# Reading a nanobody interface on HycA

A methionine on a strand, lying near a helix and a short loop, gives this site its hydrophobic character. The target is the formate hydrogenlyase regulatory protein HycA from Shigella flexneri, and the binder is a 119-residue nanobody.

Target sequence: MTIWEISEKADYIAQRHRRLQDQWHIYCNSLVQGITLSKARLHHAMSCAPDKELCFVLFEHFRIYVTLADGFNSHTIEYYVETKDGEDKQRIAQAQLSIDGMIDGKVNIRDREQVLEHYLEKIAGVYDSLYTAIENNVPVNLSQLVKGQSPAA

Starting nanobody: EVQLVESGGGLVQPGGSLTLSCAASGFTISDYIMAWYRQAPGKKRELVAGIFDDGITFYMDSVKGRFTISRDNAKNSVYLQMNSLRAEDTAVYYCAADDFVFRSNPDYWGQGTLVTVSS

Modelled complex:
Amino acid sequence: MTIWEISEKADYIAQRHRRLQDQWHIYCNSLVQGITLSKARLHHAMSCAPDKELCFVLFEHFRIYVTLADGFNSHTIEYYVETKDGEDKQRIAQAQLSIDGMIDGKVNIRDREQVLEHYLEKIAGVYDSLYTAIENNVPVNLSQLVKGQSPAA
Amino acid sequence: EVQLVESGGGLVQPGGSLTLSCAASGFTISDYIMAWYRQAPGKKRELVAGIFDDGITFYMDSVKGRFTISRDNAKNSVYLQMNSLRAEDTAVYYCAADDFVFRSNPDYWGQGTLVTVSS
């Protein structure tokens, strides 16, 4: 393999990596804007610490993290929930981000409303678990979300 | 050299108002998401408000309706109007800039300005 063949491969790798990171950033922007512009009362607020990726707070008690999974060239978006104190952090859902800007093969990252709807579907189990626990006067248990988790595909 | 310099902090009574300013130098804010964070003693730094490059704003729930973020790209500056201040708003306030949307670490930080709301 010549230096010029290696150079061409290196440029391809760098371009693909940059393009994937650009898609991730566009997704994050669309999600934040979708949440911000929504008129629905979701009780879902921005509360990100500077050393966290994208995060939100539900009911002043739970945090949702949205992150691009570790690993070079990872296409997996991960959704985590934890209590505000940092206990019981759990991955509750995943999604696939394509290089051409689609989530799970059907949601365009530039469509704020579709991105919001897709996100809400991924975290809906959190609202369901909280509702059920409160209705039945029992302690909240988020561990069941991991068992019922369903990746979109 | 990149700098963000906050000003306008001070001592204020509950129910009072302050306007914080953040002047940027060494870069142009027009393509940046600008945000205010705050850190109370013994607490983690937290997001307060942000403004996208196209002017869409967002706020933490506890400050919605009381705080207003704005930007003036011609003056390379960002502002936080704080009304109806409460003791819980006491913190050092930091201006930050990020070239896209939230990453875990904003690209630039200011030195902070102290806001004290006496109870």

Every structure here is predicted, and every binding outcome is computed from those structures rather than measured. Numbering runs sequentially along each chain, without an antibody scheme. Mutations are always in the binder, and each mutant is compared with the parent sequence, the best design up to that point.

## CDR3 and its neighbors along the helix and strand

Q: Binder F58 rests on target V32 and M46, R103 grazes target H25, P50, K52 and E53, and N105 has no steady partner. Would F58M, R103S and N105M together hurt the predicted grip?

A: Yes, they are predicted to weaken binding, so the parent sequence stays. No reliable pose emerges, and the three effects cannot be separated.

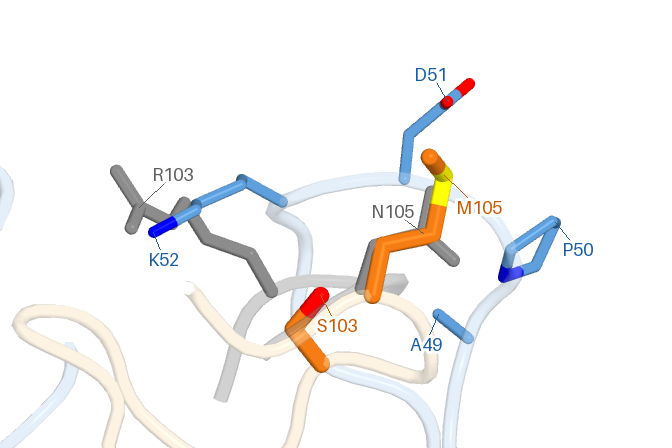
R103S and N105M near target A49, P50, D51 and K52, with the old binder laid onto the new pose, old side chains gray, new ones orange and target residues blue. Throughout, dashed lines are the polar contacts of just the one model drawn; some don't hold up in repeat predictions, and the text doesn't count them.

Q: Binder F100, in CDR3, leans on target H25. Is F100G expected to leave the target more firmly bound?

A: No, about as firmly in the prediction, and it is not kept. G100 only brushes target N29, while binder E46 reaches target C48 and binder M60 reaches target M46 and S47. These framework contacts may offset the missing ring.

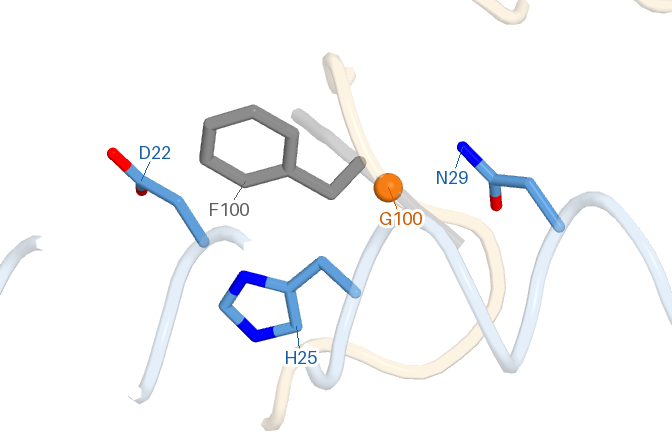
F100G with target D22, H25 and N29.

Q: Binder V101 sits against target C28 and N29, and its backbone hydrogen-bonds to N29. Is the predicted effect of V101M on affinity enhancing, neutral or detrimental?

A: Detrimental in the model, so valine stays. The pose is uncertain, but a long side chain may not fit so close to the helix.

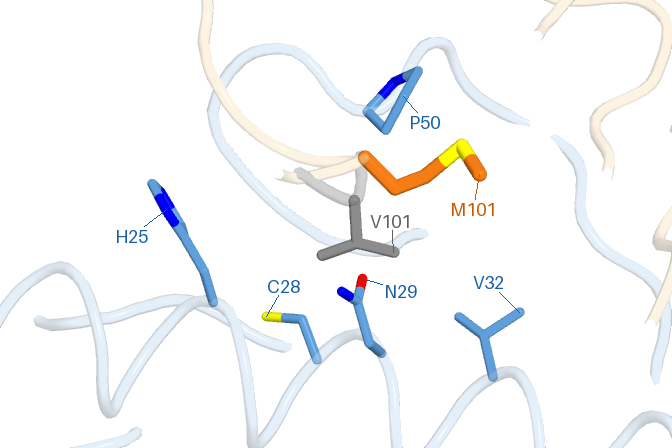
V101M with target H25, C28, N29 and V32.

Q: Is F100Y, which adds a hydroxyl to the ring touching target H25, expected to keep, gain or lose binding?

A: It is expected to keep it, and the parent sequence stands. Y100 touches target H25 and C28, and the framework gains contacts with target M46 and C48, but binder F102 leaves M46. The exchange appears roughly even.

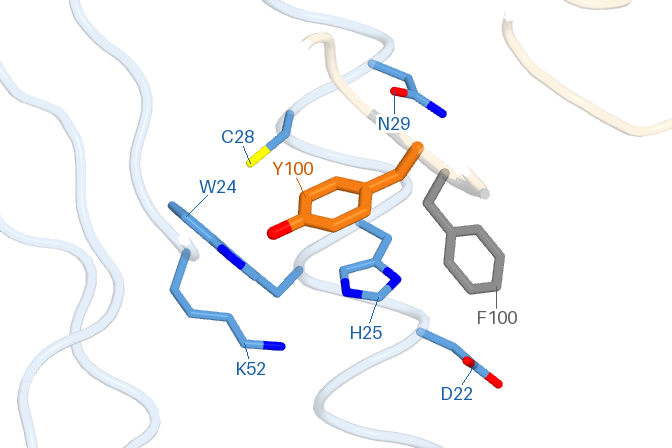
F100Y with target W24, H25, C28 and N29.

Q: Binder N105, in CDR3, makes no lasting target contact. Does predicted binding drop with N105E?

A: No, predicted binding holds steady, and the mutation is set aside. E105 lies near the like charge of target D51, and the pose moves. Binder V101 loses its hydrogen bond to target N29, while binder M60 gains target M46 and C48, perhaps in compensation.

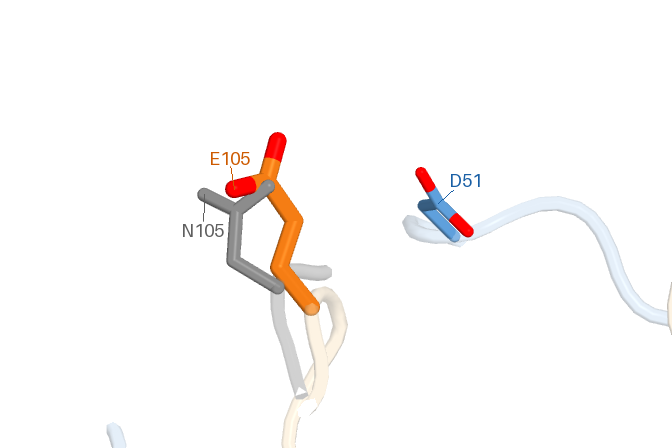
N105E near target D51, with the old binder laid onto the new pose.

Q: Would V101F, replacing the valine against target C28 and N29, hurt the modelled grip?

A: Yes, modelled binding weakens, and valine stays. No dependable pose is found. With methionine and phenylalanine both doing worse, space here is probably limited.

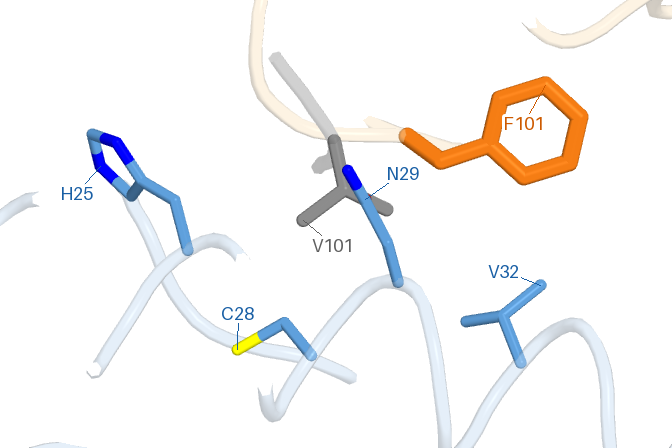
V101F with target H25, C28, N29 and V32.

Q: Binder T57 skims target T36, F102 lies on target M46 and L54, and N105 has no regular partner. Are T57S, F102N and N105L together predicted to hold the target more firmly?

A: No, less firmly by prediction, and none is kept. The binder cannot be placed with confidence. A polar asparagine may suit that hydrophobic patch poorly, but its effect is not isolated.

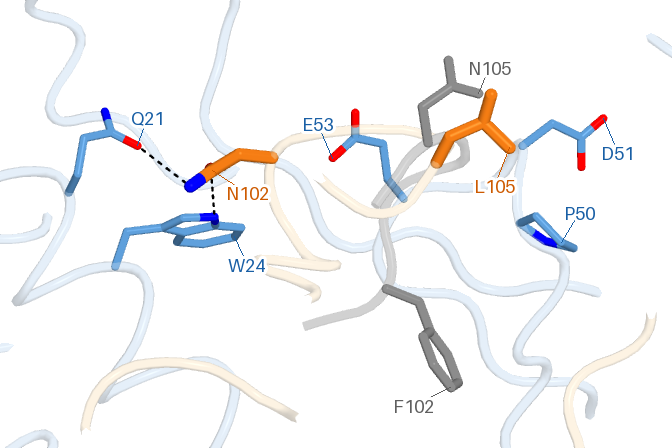
F102N and N105L near target W24, P50, D51 and E53, with the old binder laid onto the new pose.

## The aromatic side chains around CDR2

Q: Binder F58 spans target V32 on the helix and M46 on the strand. Is F58W enhancing, neutral or detrimental for computed affinity?

A: Enhancing, as computed, and this mutant becomes the parent sequence. W58 touches target T36 and M46 in a shifted pose. Binder L47 and S104 reach target C48, and S104 forms a backbone-to-backbone hydrogen bond with target A49. The larger ring may help by reseating the binder against this loop.

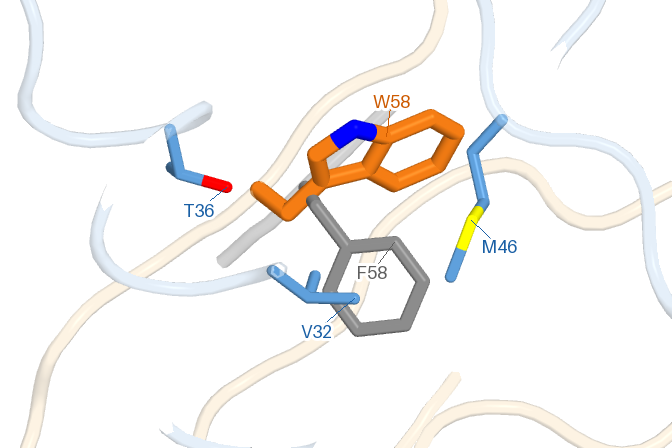
F58W with target V32, T36 and M46.

Q: Binder F52 covers target N29, V32 and Q33 on the helix. Is F52N expected to keep, gain or lose binding?

A: It is expected to lose a great deal, and F52 stays. There is no trustworthy pose, but a small amide probably cannot replace a broad ring lying across a turn of helix.

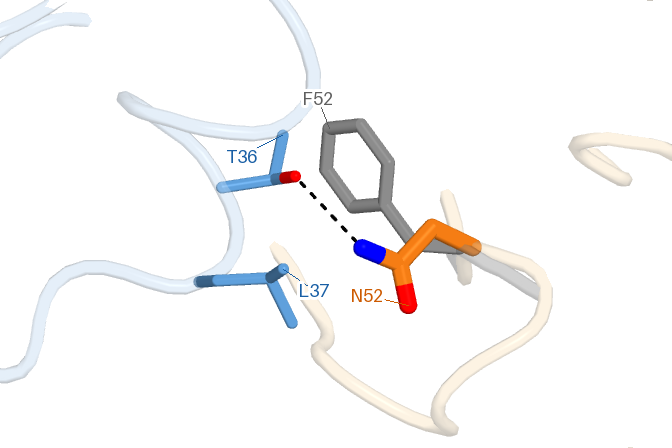
F52N near target T36 and L37, with the old binder laid onto the new pose.

## CDR3 between the helix and the target loop

Q: With W58 in place, binder F100 touches target H25, C28 and K52. Does predicted binding drop with F100Y?

A: Yes, predicted binding drops sharply, and the mutant is discarded. No reliable pose is available to explain why. The same mutation is neutral in the starting design, so the reseated binder may have less room for the hydroxyl.

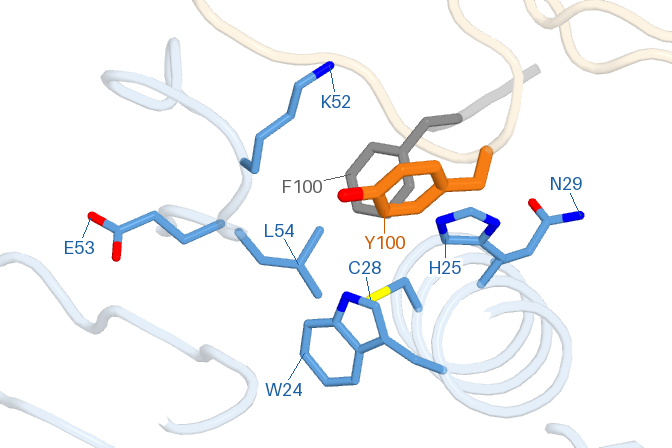
F100Y with target W24, H25, C28, K52 and L54.

Q: Binder S104 touches target C48 and hydrogen-bonds to the backbone of target A49 through both its backbone and its side chain. Would S104M hurt the predicted grip?

A: Yes, it is predicted to weaken binding greatly, so serine stays. The pose is unresolved. Methionine removes the hydroxyl and adds bulk, either of which could upset the close approach to the loop.

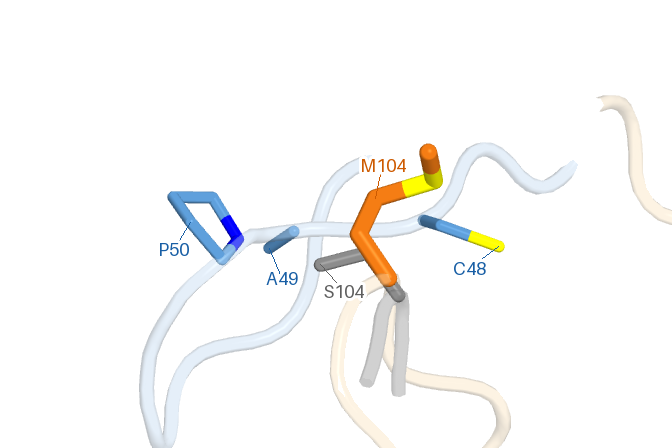
S104M with target C48, A49 and P50.

Q: Binder T57 grazes target T36, F100 touches target H25, C28 and K52, and F102 rests on target V32 and M46. Are T57A, F100Y and F102M together expected to bind the target more firmly?

A: No, about as firmly in the model, and none is carried forward. In a shifted pose, A57 still grazes T36, Y100 hydrogen-bonds to target W24 while touching H25 and C28, and M102 meets target A49, K52, E53 and L54. The accompanying mutations seem to make tyrosine tolerable, possibly because methionine is flexible.

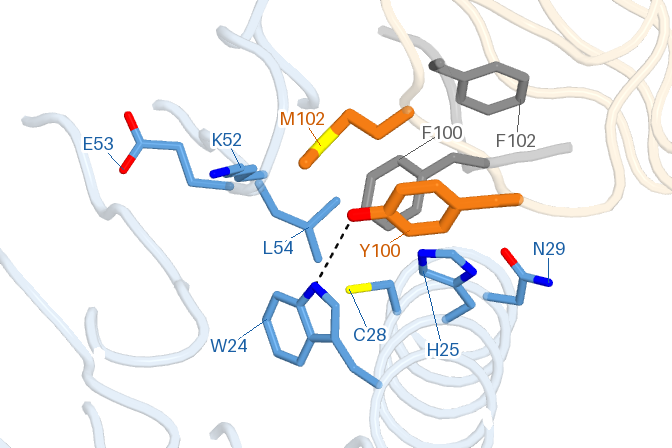
F100Y and F102M with target W24, H25, C28, K52, E53 and L54.

Q: S104I replaces the serine that touches target C48 and bonds to A49. Is its predicted effect enhancing, neutral or detrimental?

A: Detrimental by prediction, so serine stays. I104 keeps the backbone bond and contacts target C48, A49 and P50, but the side-chain hydrogen bond is gone. Binder V101 also loses target C28 and its bond to N29, suggesting that bulk here disturbs CDR3 at the helix.

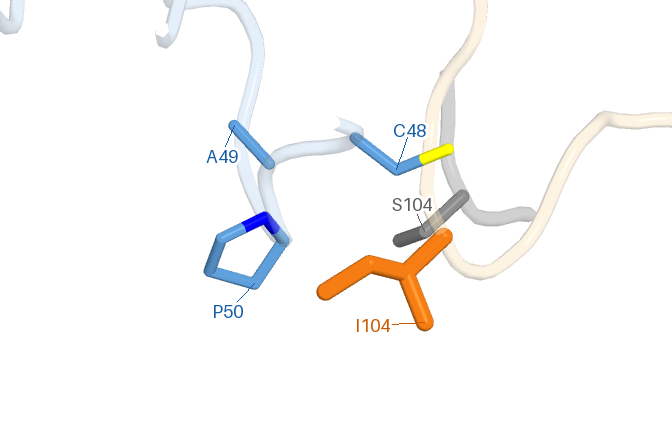
S104I with target C48, A49 and P50.

## The CDR2 rim and the middle of CDR3

Q: Binder T57, in CDR2, makes only glancing contact with target T36. Is T57E expected to keep, gain or lose binding?

A: It is expected to gain binding, and E57 joins W58 in the parent sequence. Glutamate touches T36 just as lightly, so the contacts do not explain the gain.

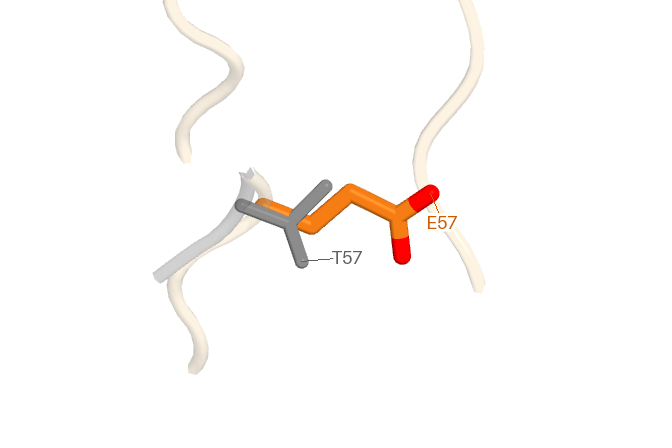
T57E, with no target residue close enough to be drawn.

Q: Binder F102 lies against target V32 and M46. Does modelled binding drop with F102I?

A: Yes, modelled binding drops, and the mutation is not kept. The pose changes, placing I102 against target W24, K52, E53 and L54. A shorter, branched side chain may fit the original patch poorly despite being hydrophobic.

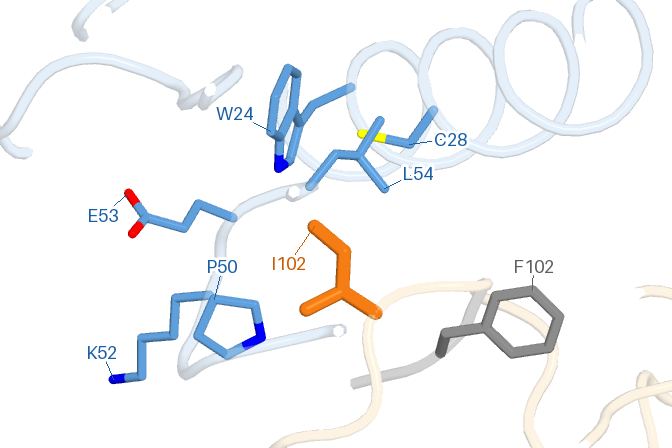
F102I near target W24, K52, E53 and L54, with the old binder laid onto the new pose.

Q: Binder I56 touches target Q33 and L37, F100 nestles among target H25, C28, K52, E53 and L54, and S104 pairs its backbone with target A49. Would I56A, F100Y and S104T together hurt the predicted grip?

A: Yes, predicted binding is much weaker, and the parent sequence stands. No convincing pose appears. Lost packing at 56 or crowding at 100 or 104 could each contribute.

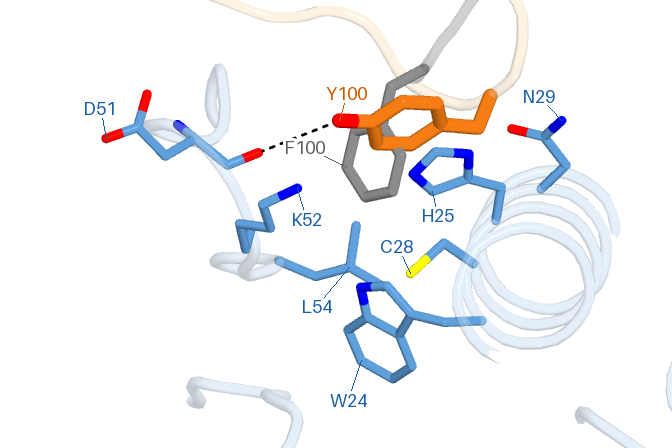
F100Y with target W24, H25, C28, K52 and L54.

Q: Binder D54 forms a salt bridge with target R112, W58 touches target T36 and M46, and F102 touches target V32 and M46. Are D54N, W58F and F102M together predicted to hold the target more firmly?

A: Yes, slightly more firmly by prediction, and this mutant becomes the parent sequence. N54 hydrogen-bonds to target Q33, F58 rests on target V32, and M102 lies on target M46 and S47. Binder M60 joins that same pair, and binder D61 reaches target A45. Broader coverage of the strand may outweigh the lost salt bridge, though no single mutation can take the credit.

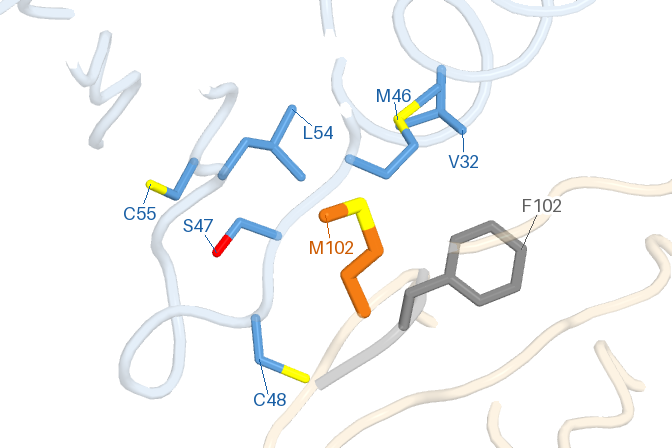
F102M with target V32, M46, S47 and C48.

Q: Binder F100 now rests on target H25 and C28. Is F100P enhancing, neutral or detrimental for computed affinity?

A: Strongly detrimental, as computed, so F100 stays. The model gives no dependable pose. Since glycine is tolerated in the starting design, proline's constraint on the backbone is a likelier cause than loss of the ring alone, although the backgrounds differ.

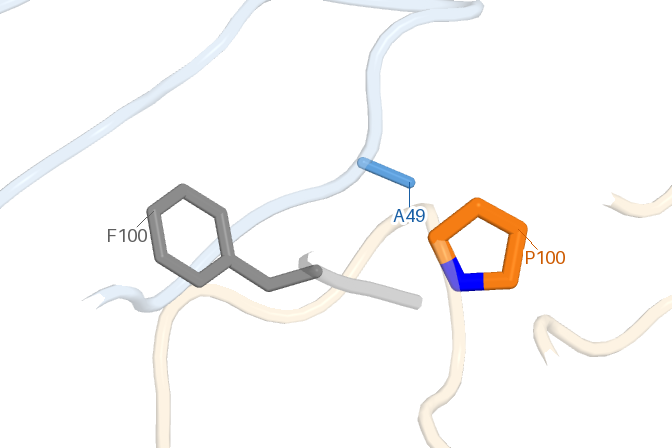
F100P near target A49, with the old binder laid onto the new pose.

Q: Binder I56 fits against target Q33, T36 and L37. Is I56D expected to keep, gain or lose binding?

A: It is expected to lose heavily, and isoleucine stays. D56 hydrogen-bonds to target Q33, touches L37 and forms a salt bridge with R112. However, binder N54 loses its bond to Q33, and binder M102 leaves target M46. The new polar contacts probably do not repay the cost of placing a charge against a partly hydrophobic surface.

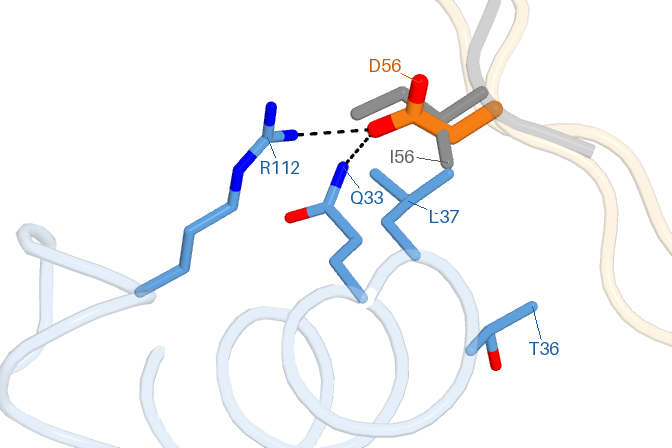
I56D with target Q33, T36, L37 and R112.

## The interface as a whole

The best design overall carries D54N, T57E and F102M, with position 58 back to phenylalanine. It is predicted to bind far better than the starting design, and confidence in its modelled interface is moderate.

Final nanobody: EVQLVESGGGLVQPGGSLTLSCAASGFTISDYIMAWYRQAPGKKRELVAGIFDNGIEFYMDSVKGRFTISRDNAKNSVYLQMNSLRAEDTAVYYCAADDFVMRSNPDYWGQGTLVTVSS

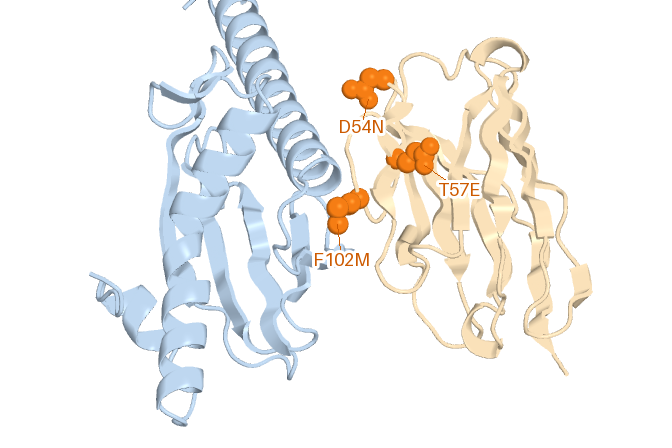
The whole final complex, with the target pale blue, the binder pale orange and the side chains that differ from the start as orange spheres.

Along the target helix, the predictions favor close hydrophobic packing: an aromatic binder F52 over target N29, V32 and Q33, an aliphatic I56 beside target L37, and a compact V101 whose backbone bonds to target N29. Phenylalanine is the most dependable choice at binder 100, where the effect of tyrosine varies with the rest of the sequence.

Around target V32 and M46, they favor an aromatic ring at binder 58 and phenylalanine or methionine at 102, with framework M60 alongside. The target loop at A49 is best matched by a small, hydrogen-bonding serine at binder 104. At the rim, glutamate is favored at binder 57 for no evident structural reason, and binder 54 can do without its salt bridge, at least in the final combination.

The predictions argue against bulk at binder 101 or 104, proline at 100, isoleucine at 102, asparagine at 52 and aspartate at 56. A mutation that looks harmless in one parent sequence needs checking again in the next.